# Fitting a nanobody to the charged face of a SpoVT-AbrB domain protein

How does a protein grip a surface that water already suits? This site, on a SpoVT-AbrB domain-containing protein from Bacillota, consists of strands and loops rich in glutamate, lysine and arginine, with a few hydrophobic side chains among them. A binder has to pay for the water it displaces with well-placed contacts of its own.

Here the binder is a nanobody, and each round compares one substitution with the running best, initially the starting design. All structures and outcomes below are computed, and none has been measured in a laboratory.

The target sequence: MPRKNTIEFIMRLFKTTKRKVCFRDNMDRIGKLYLPLSLVDKMNISDEIIVQLAPKKSDFPTGGYVTRFVYEKETTKKIRFTEDIAEIGELGIIYISKSILEIMGLQDEIAVRVVYRQKG

The starting nanobody: QLQLVESGGGLVQPGGSLRLSCEASGFTFSSYSMYWYRQAPGKQRELVAFINDSGKTNYADSVKGRFTISRDNAKNTVYLQMNSLRPEDTAIYYCVTRRMTSFDPESYWGKGTPVTVSS

Residues are numbered sequentially along each chain, without an antibody numbering scheme.

## CDR3 and CDR2 against the target

What does R98Q do in CDR3, where the binder's Arg98 forms a salt bridge with target Glu90, hydrogen-bonds to Thr82 and rests against Gly92? It is predicted to be deleterious, and the variant has no reliable modelled position on the target. Glutamine is shorter and uncharged, so the missing salt bridge is a plausible cause.

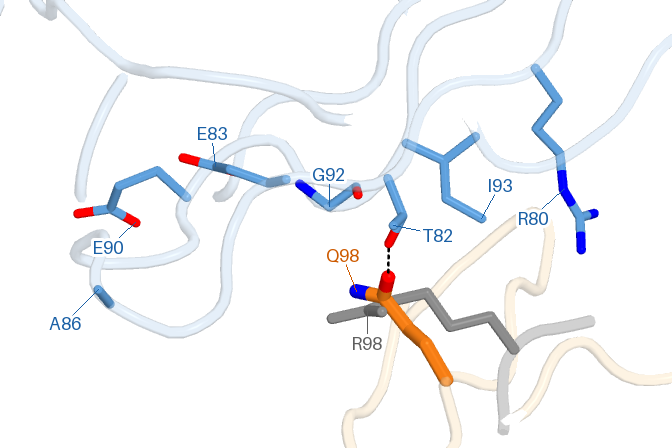
R98Q, with the old side chain in gray, the new one in orange, and target residues including Thr82, Glu90 and Gly92 in blue. Dashes in these pictures mark polar contacts in a single prediction; some don't hold up in repeat predictions, and the text doesn't count them.

Can a larger side chain, through R98Y, take over the same contacts with target Thr82, Glu90 and Gly92? This substitution is expected to reduce affinity, and it leaves the binding geometry uncertain. Tyrosine offers a flat surface and a hydroxyl, but these probably cannot replace a positive charge beside a glutamate.

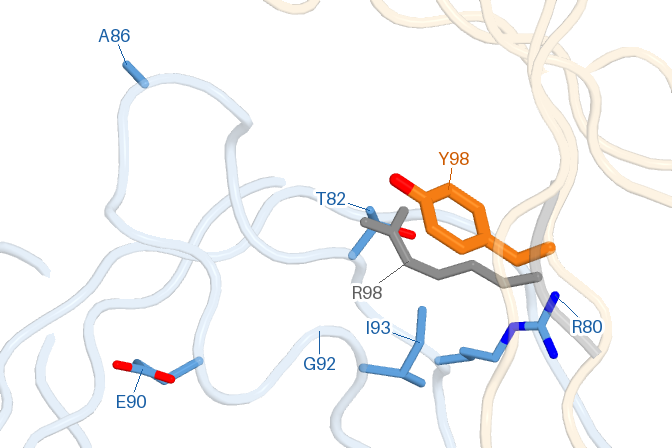
R98Y beside target Thr82, Glu90 and Gly92.

How does N52S fare in CDR2, where the binder's Asn52 hydrogen-bonds to the backbone of target Glu72? The prediction is neutral, so asparagine stays. Serine only grazes Glu72, and binder Met100 also loses its contact with target Ile93. Neither interaction seems to contribute much in this design.

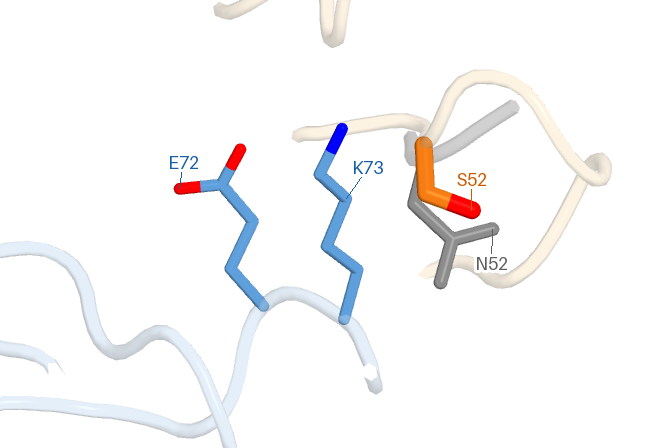
N52S near target Glu72 and Lys73.

What about E106Q, at a CDR3 glutamate that makes no consistent contact with the target? It is predicted to be beneficial and joins the running best. The new glutamine just brushes target Arg19, too little to explain the gain. Removing a charge may ease the loop's approach to a partly acidic surface.

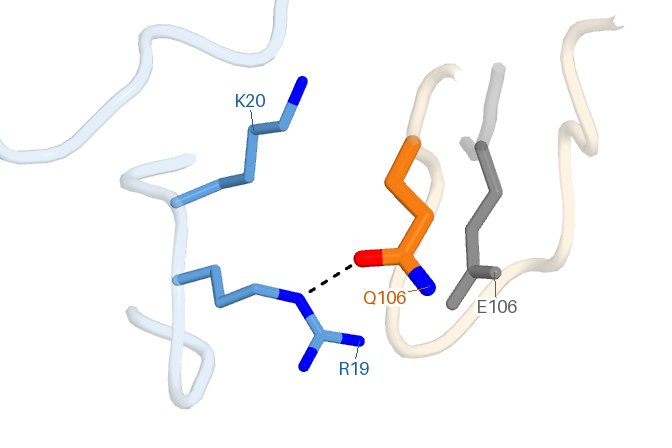
E106Q with target Arg19 and Lys20.

## Around target Glu72, Thr82 and Arg19

In the running best, Tyr35 of CDR1 hydrogen-bonds to target Glu72 and Arg80 and lies against Glu72 and Thr82. What follows from Y35H? Affinity is expected to fall sharply, and no dependable arrangement of the complex emerges. Histidine is also a polar ring, but it probably cannot reach as far as the tyrosine hydroxyl.

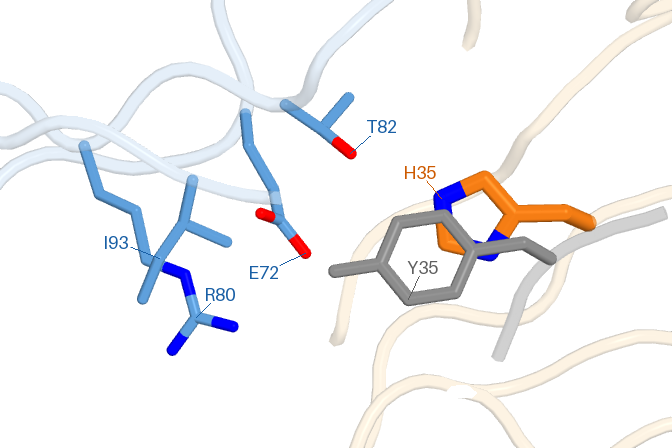
Y35H among target Glu72, Arg80 and Thr82.

Nearby, the binder's Ser33 touches target Glu72 and hydrogen-bonds to it. Does S33G matter? It is predicted to be strongly deleterious, with the nanobody's placement left in doubt. Glycine removes the hydroxyl and makes the backbone more flexible, and either effect could unsettle CDR1.

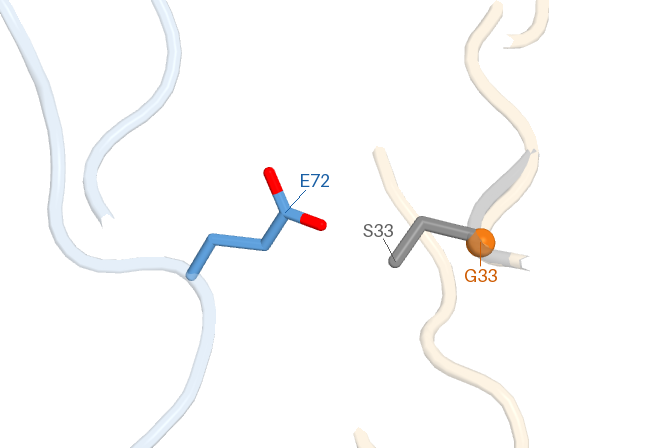
S33G overlaid on the earlier design's pose, beside target Glu72.

How does R98Y behave with Gln106 in place, when binder Arg98 touches target Ile93 as well as Thr82, Glu90 and Gly92? Against this running best, it is expected to reduce affinity greatly. Again the complex is poorly defined, which suggests that Gln106 does not make the arginine dispensable.

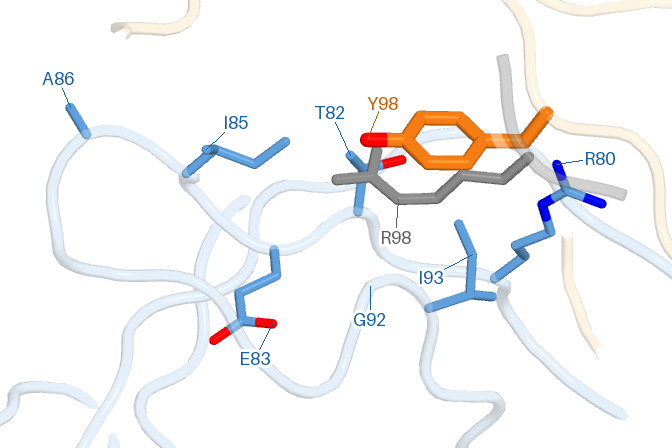
R98Y with target Thr82, Gly92 and Ile93.

Y35K puts a positive charge where the binder's tyrosine meets target Glu72, Arg80 and Thr82. Does the site accept it? The substitution is predicted to be highly deleterious and gives no trustworthy structure. Lysine could in principle pair with Glu72, but it lacks the ring's packing surface and may be repelled by Arg80.

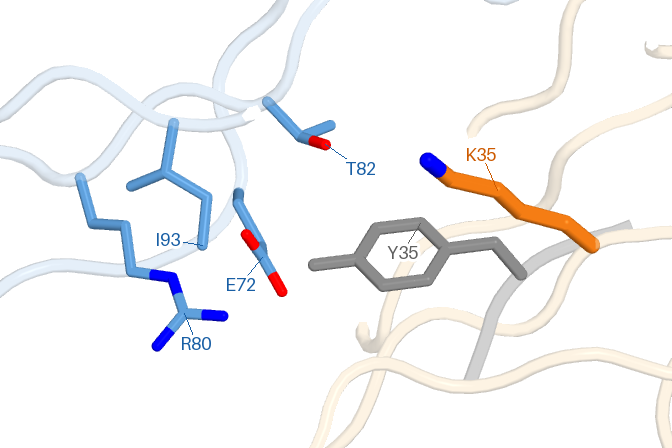
Y35K near target Glu72, Arg80 and Thr82.

In CDR3 of the running best, Asp104 forms a salt bridge with target Arg19. What is the effect of D104Y? A large loss of affinity is predicted, and the tyrosine's contacts cannot be assigned with confidence. The lost charge pair is one likely cause, though the ring's bulk could also contribute.

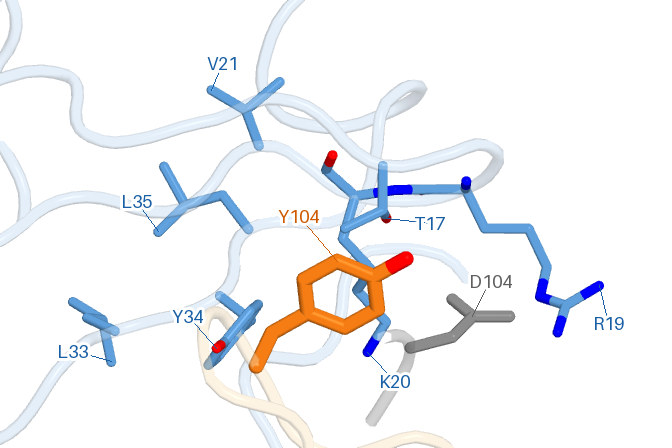
D104Y laid onto the earlier design's pose, with target Thr17, Arg19, Lys20 and Tyr34.

What happens when R98A trims to a methyl group the binder side chain that meets target Thr82, Glu90, Gly92 and Ile93? The predicted effect is strongly deleterious, with no settled binding mode. Alanine presumably gives up both the polar contacts and most of the packing.

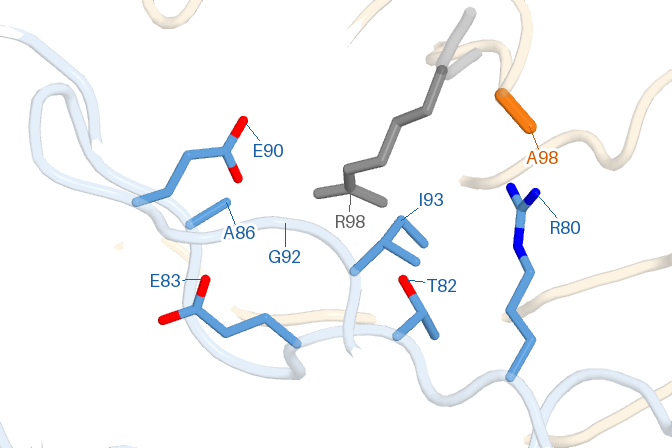
R98A superimposed on the earlier design's pose, near target Thr82, Glu90 and Ile93.

Arginine has a flat end that donates hydrogen bonds. Can Y35R reproduce the binder tyrosine's contacts with target Glu72, Arg80 and Thr82? It is expected to reduce affinity substantially, and its fit is unresolved. Taken with histidine and lysine, this suggests that the position needs tyrosine's particular shape and hydroxyl more than a charge to match Glu72.

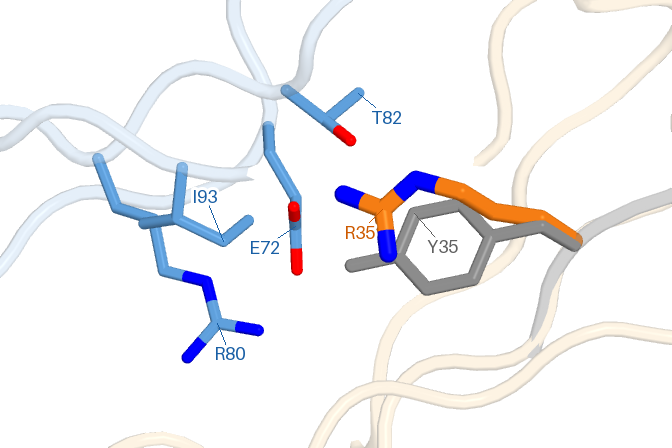
Y35R placed on the earlier design's pose, with target Glu72, Arg80 and Thr82.

Phe50 in CDR2 lies against target Tyr71, Glu72 and Thr82. How does F50R compare? It is predicted to be severely deleterious, and no convincing complex forms in the model. The phenyl ring probably covers the nonpolar parts of those residues, a job that a charged side chain does poorly even with a glutamate nearby.

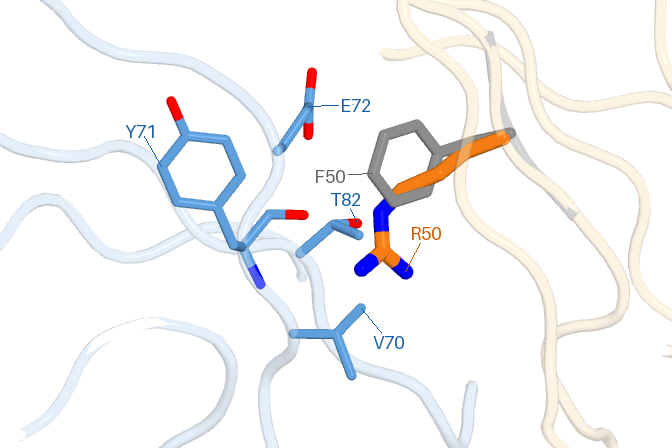
F50R overlaid on the earlier design's pose, beside target Val70, Tyr71, Glu72 and Thr82.

R98K keeps the positive charge of the binder residue that engages target Thr82, Glu90, Gly92 and Ile93. Are the two basic side chains interchangeable? Lysine is expected to reduce affinity sharply, and its placement is uncertain. Charge alone therefore seems insufficient: arginine's longer reach and planar guanidinium group may let it serve Thr82 and Glu90 at once.

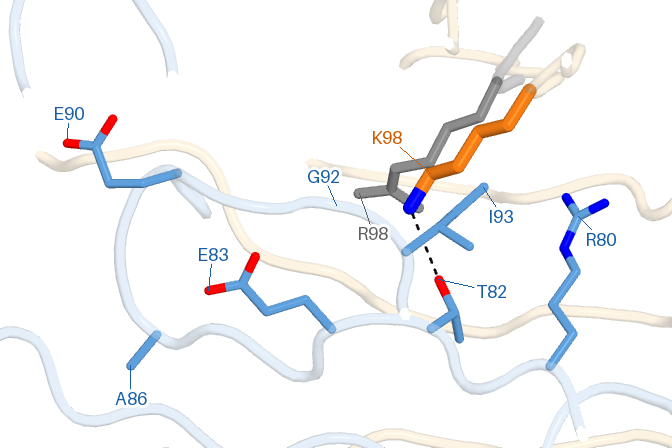
R98K among target Thr82, Glu90, Gly92 and Ile93.

## The rim near target Val70 and Lys15

Asn58 in CDR2 makes only glancing contact with target Val70 and Tyr71. What does N58Y change? It is expected to enhance affinity greatly, and the variant becomes the running best. Tyr58 settles against Val70, although binder Phe50 loses its contact with target Tyr71. The broad ring probably buries hydrophobic surface that asparagine leaves exposed.

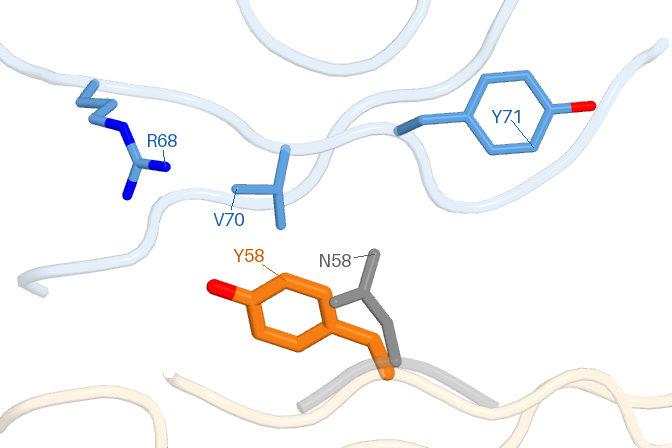
N58Y beside target Arg68, Val70 and Tyr71.

Phe103 in CDR3 only skims target Lys15 and Thr17. How does F103D fare? It is predicted to be beneficial and is carried forward. Aspartate touches the same residues just as lightly, so direct contacts do not explain the result. It may feel a longer-range attraction to Lys15, or simply suit a watery position better than phenylalanine.

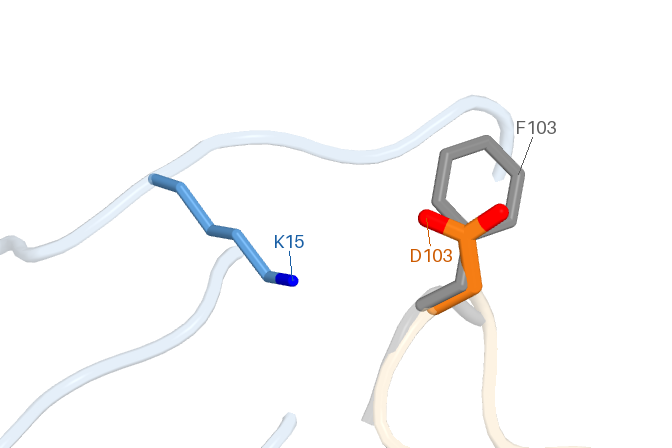
F103D near target Lys15.

What if Y58R exchanges the binder's ring on target Val70 for a long, charged side chain? The substitution is predicted to be deleterious, so tyrosine stays. Arginine still lies against Val70 and even adds salt bridges to target Asp108 and Glu109. Such pairs must compete with water, and here they apparently return less than the aromatic packing does.

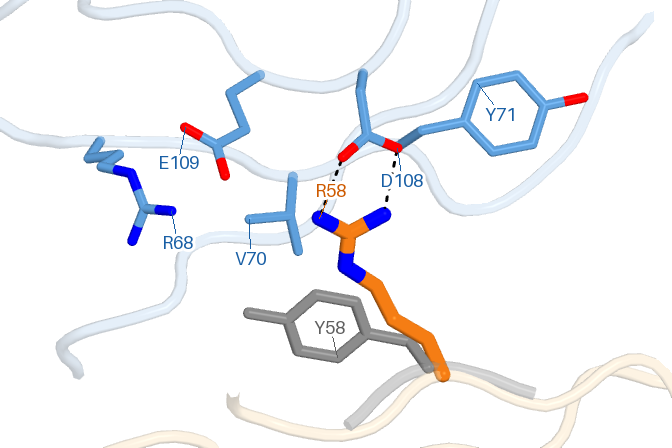
Y58R with target Val70, Asp108 and Glu109.

## The patch around target Glu90 and Ile93

Binder Arg98 combines polar bonds to target Thr82 and Glu90 with packing against Gly92 and Ile93. Does the hydrophobic substitution R98I suit that setting? It is expected to reduce affinity greatly, leaving the running best unchanged. Isoleucine keeps only the Ile93 contact.

The rest of the interface shifts too. Binder Phe50, Asp103 and Asp104 gain packing against target Val70, Thr17 and Lys20, respectively, while binder Tyr37 and Arg45 lose theirs against target Ala86, and binder Met100 leaves target Ile93. The new packing seems unable to offset these losses and the missing polar bonds.

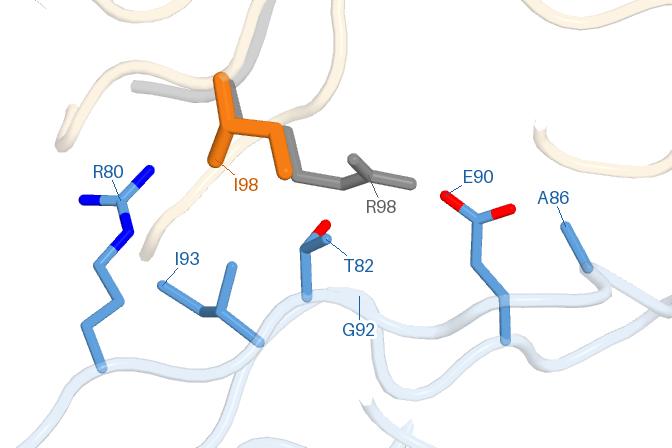
R98I among target Thr82, Ala86, Glu90 and Ile93.

## The whole interface

The best design overall carries N58Y/F103D/E106Q and is predicted to bind far better than the starting nanobody.

Its sequence: QLQLVESGGGLVQPGGSLRLSCEASGFTFSSYSMYWYRQAPGKQRELVAFINDSGKTYYADSVKGRFTISRDNAKNTVYLQMNSLRPEDTAIYYCVTRRMTSDDPQSYWGKGTPVTVSS

The interface is modelled with confidence. In this complex, binder Gln106 hydrogen-bonds to target Arg19, binder Asp104 engages target Thr17 and Arg19, and binder Ser107 hydrogen-bonds to target Glu90.

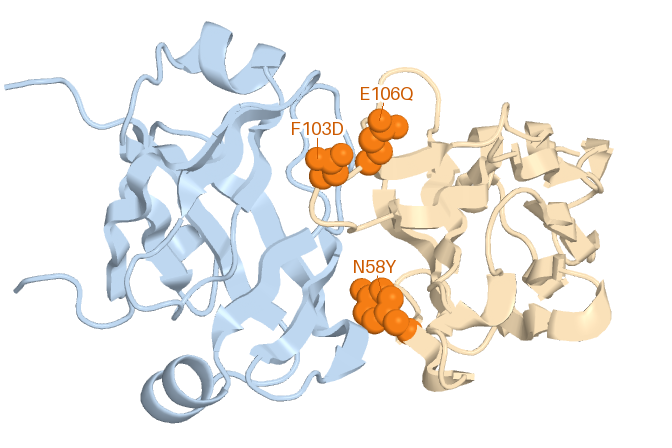
The final complex, with the target in pale blue, the binder in pale orange and the side chains of N58Y/F103D/E106Q as orange spheres.

The predictions favor a binder whose central side chains match the target in shape as well as chemistry. Position 98 wants arginine, spanning target Thr82 and Glu90. Around target Glu72, the binder does best with Ser33's hydroxyl, Tyr35's ring and hydroxyl, and Phe50's nonpolar face, while position 52 accepts serine or asparagine. Framework residues Tyr37, Gln44, Arg45, Leu47 and Trp109 line the target stretch from Glu83 to Glu87, partly through backbone hydrogen bonds, though no round tests them.

At the rim, the predictions favor tyrosine at binder position 58 over target Val70, aspartate at 104 facing target Arg19, aspartate at 103 and uncharged glutamine at 106. They argue against replacing Arg98, even with lysine, against glycine at 33 or tyrosine at 104, and against trading the aromatic rings at 35, 50 or 58 for positive charges, however inviting the target's nearby carboxylates look.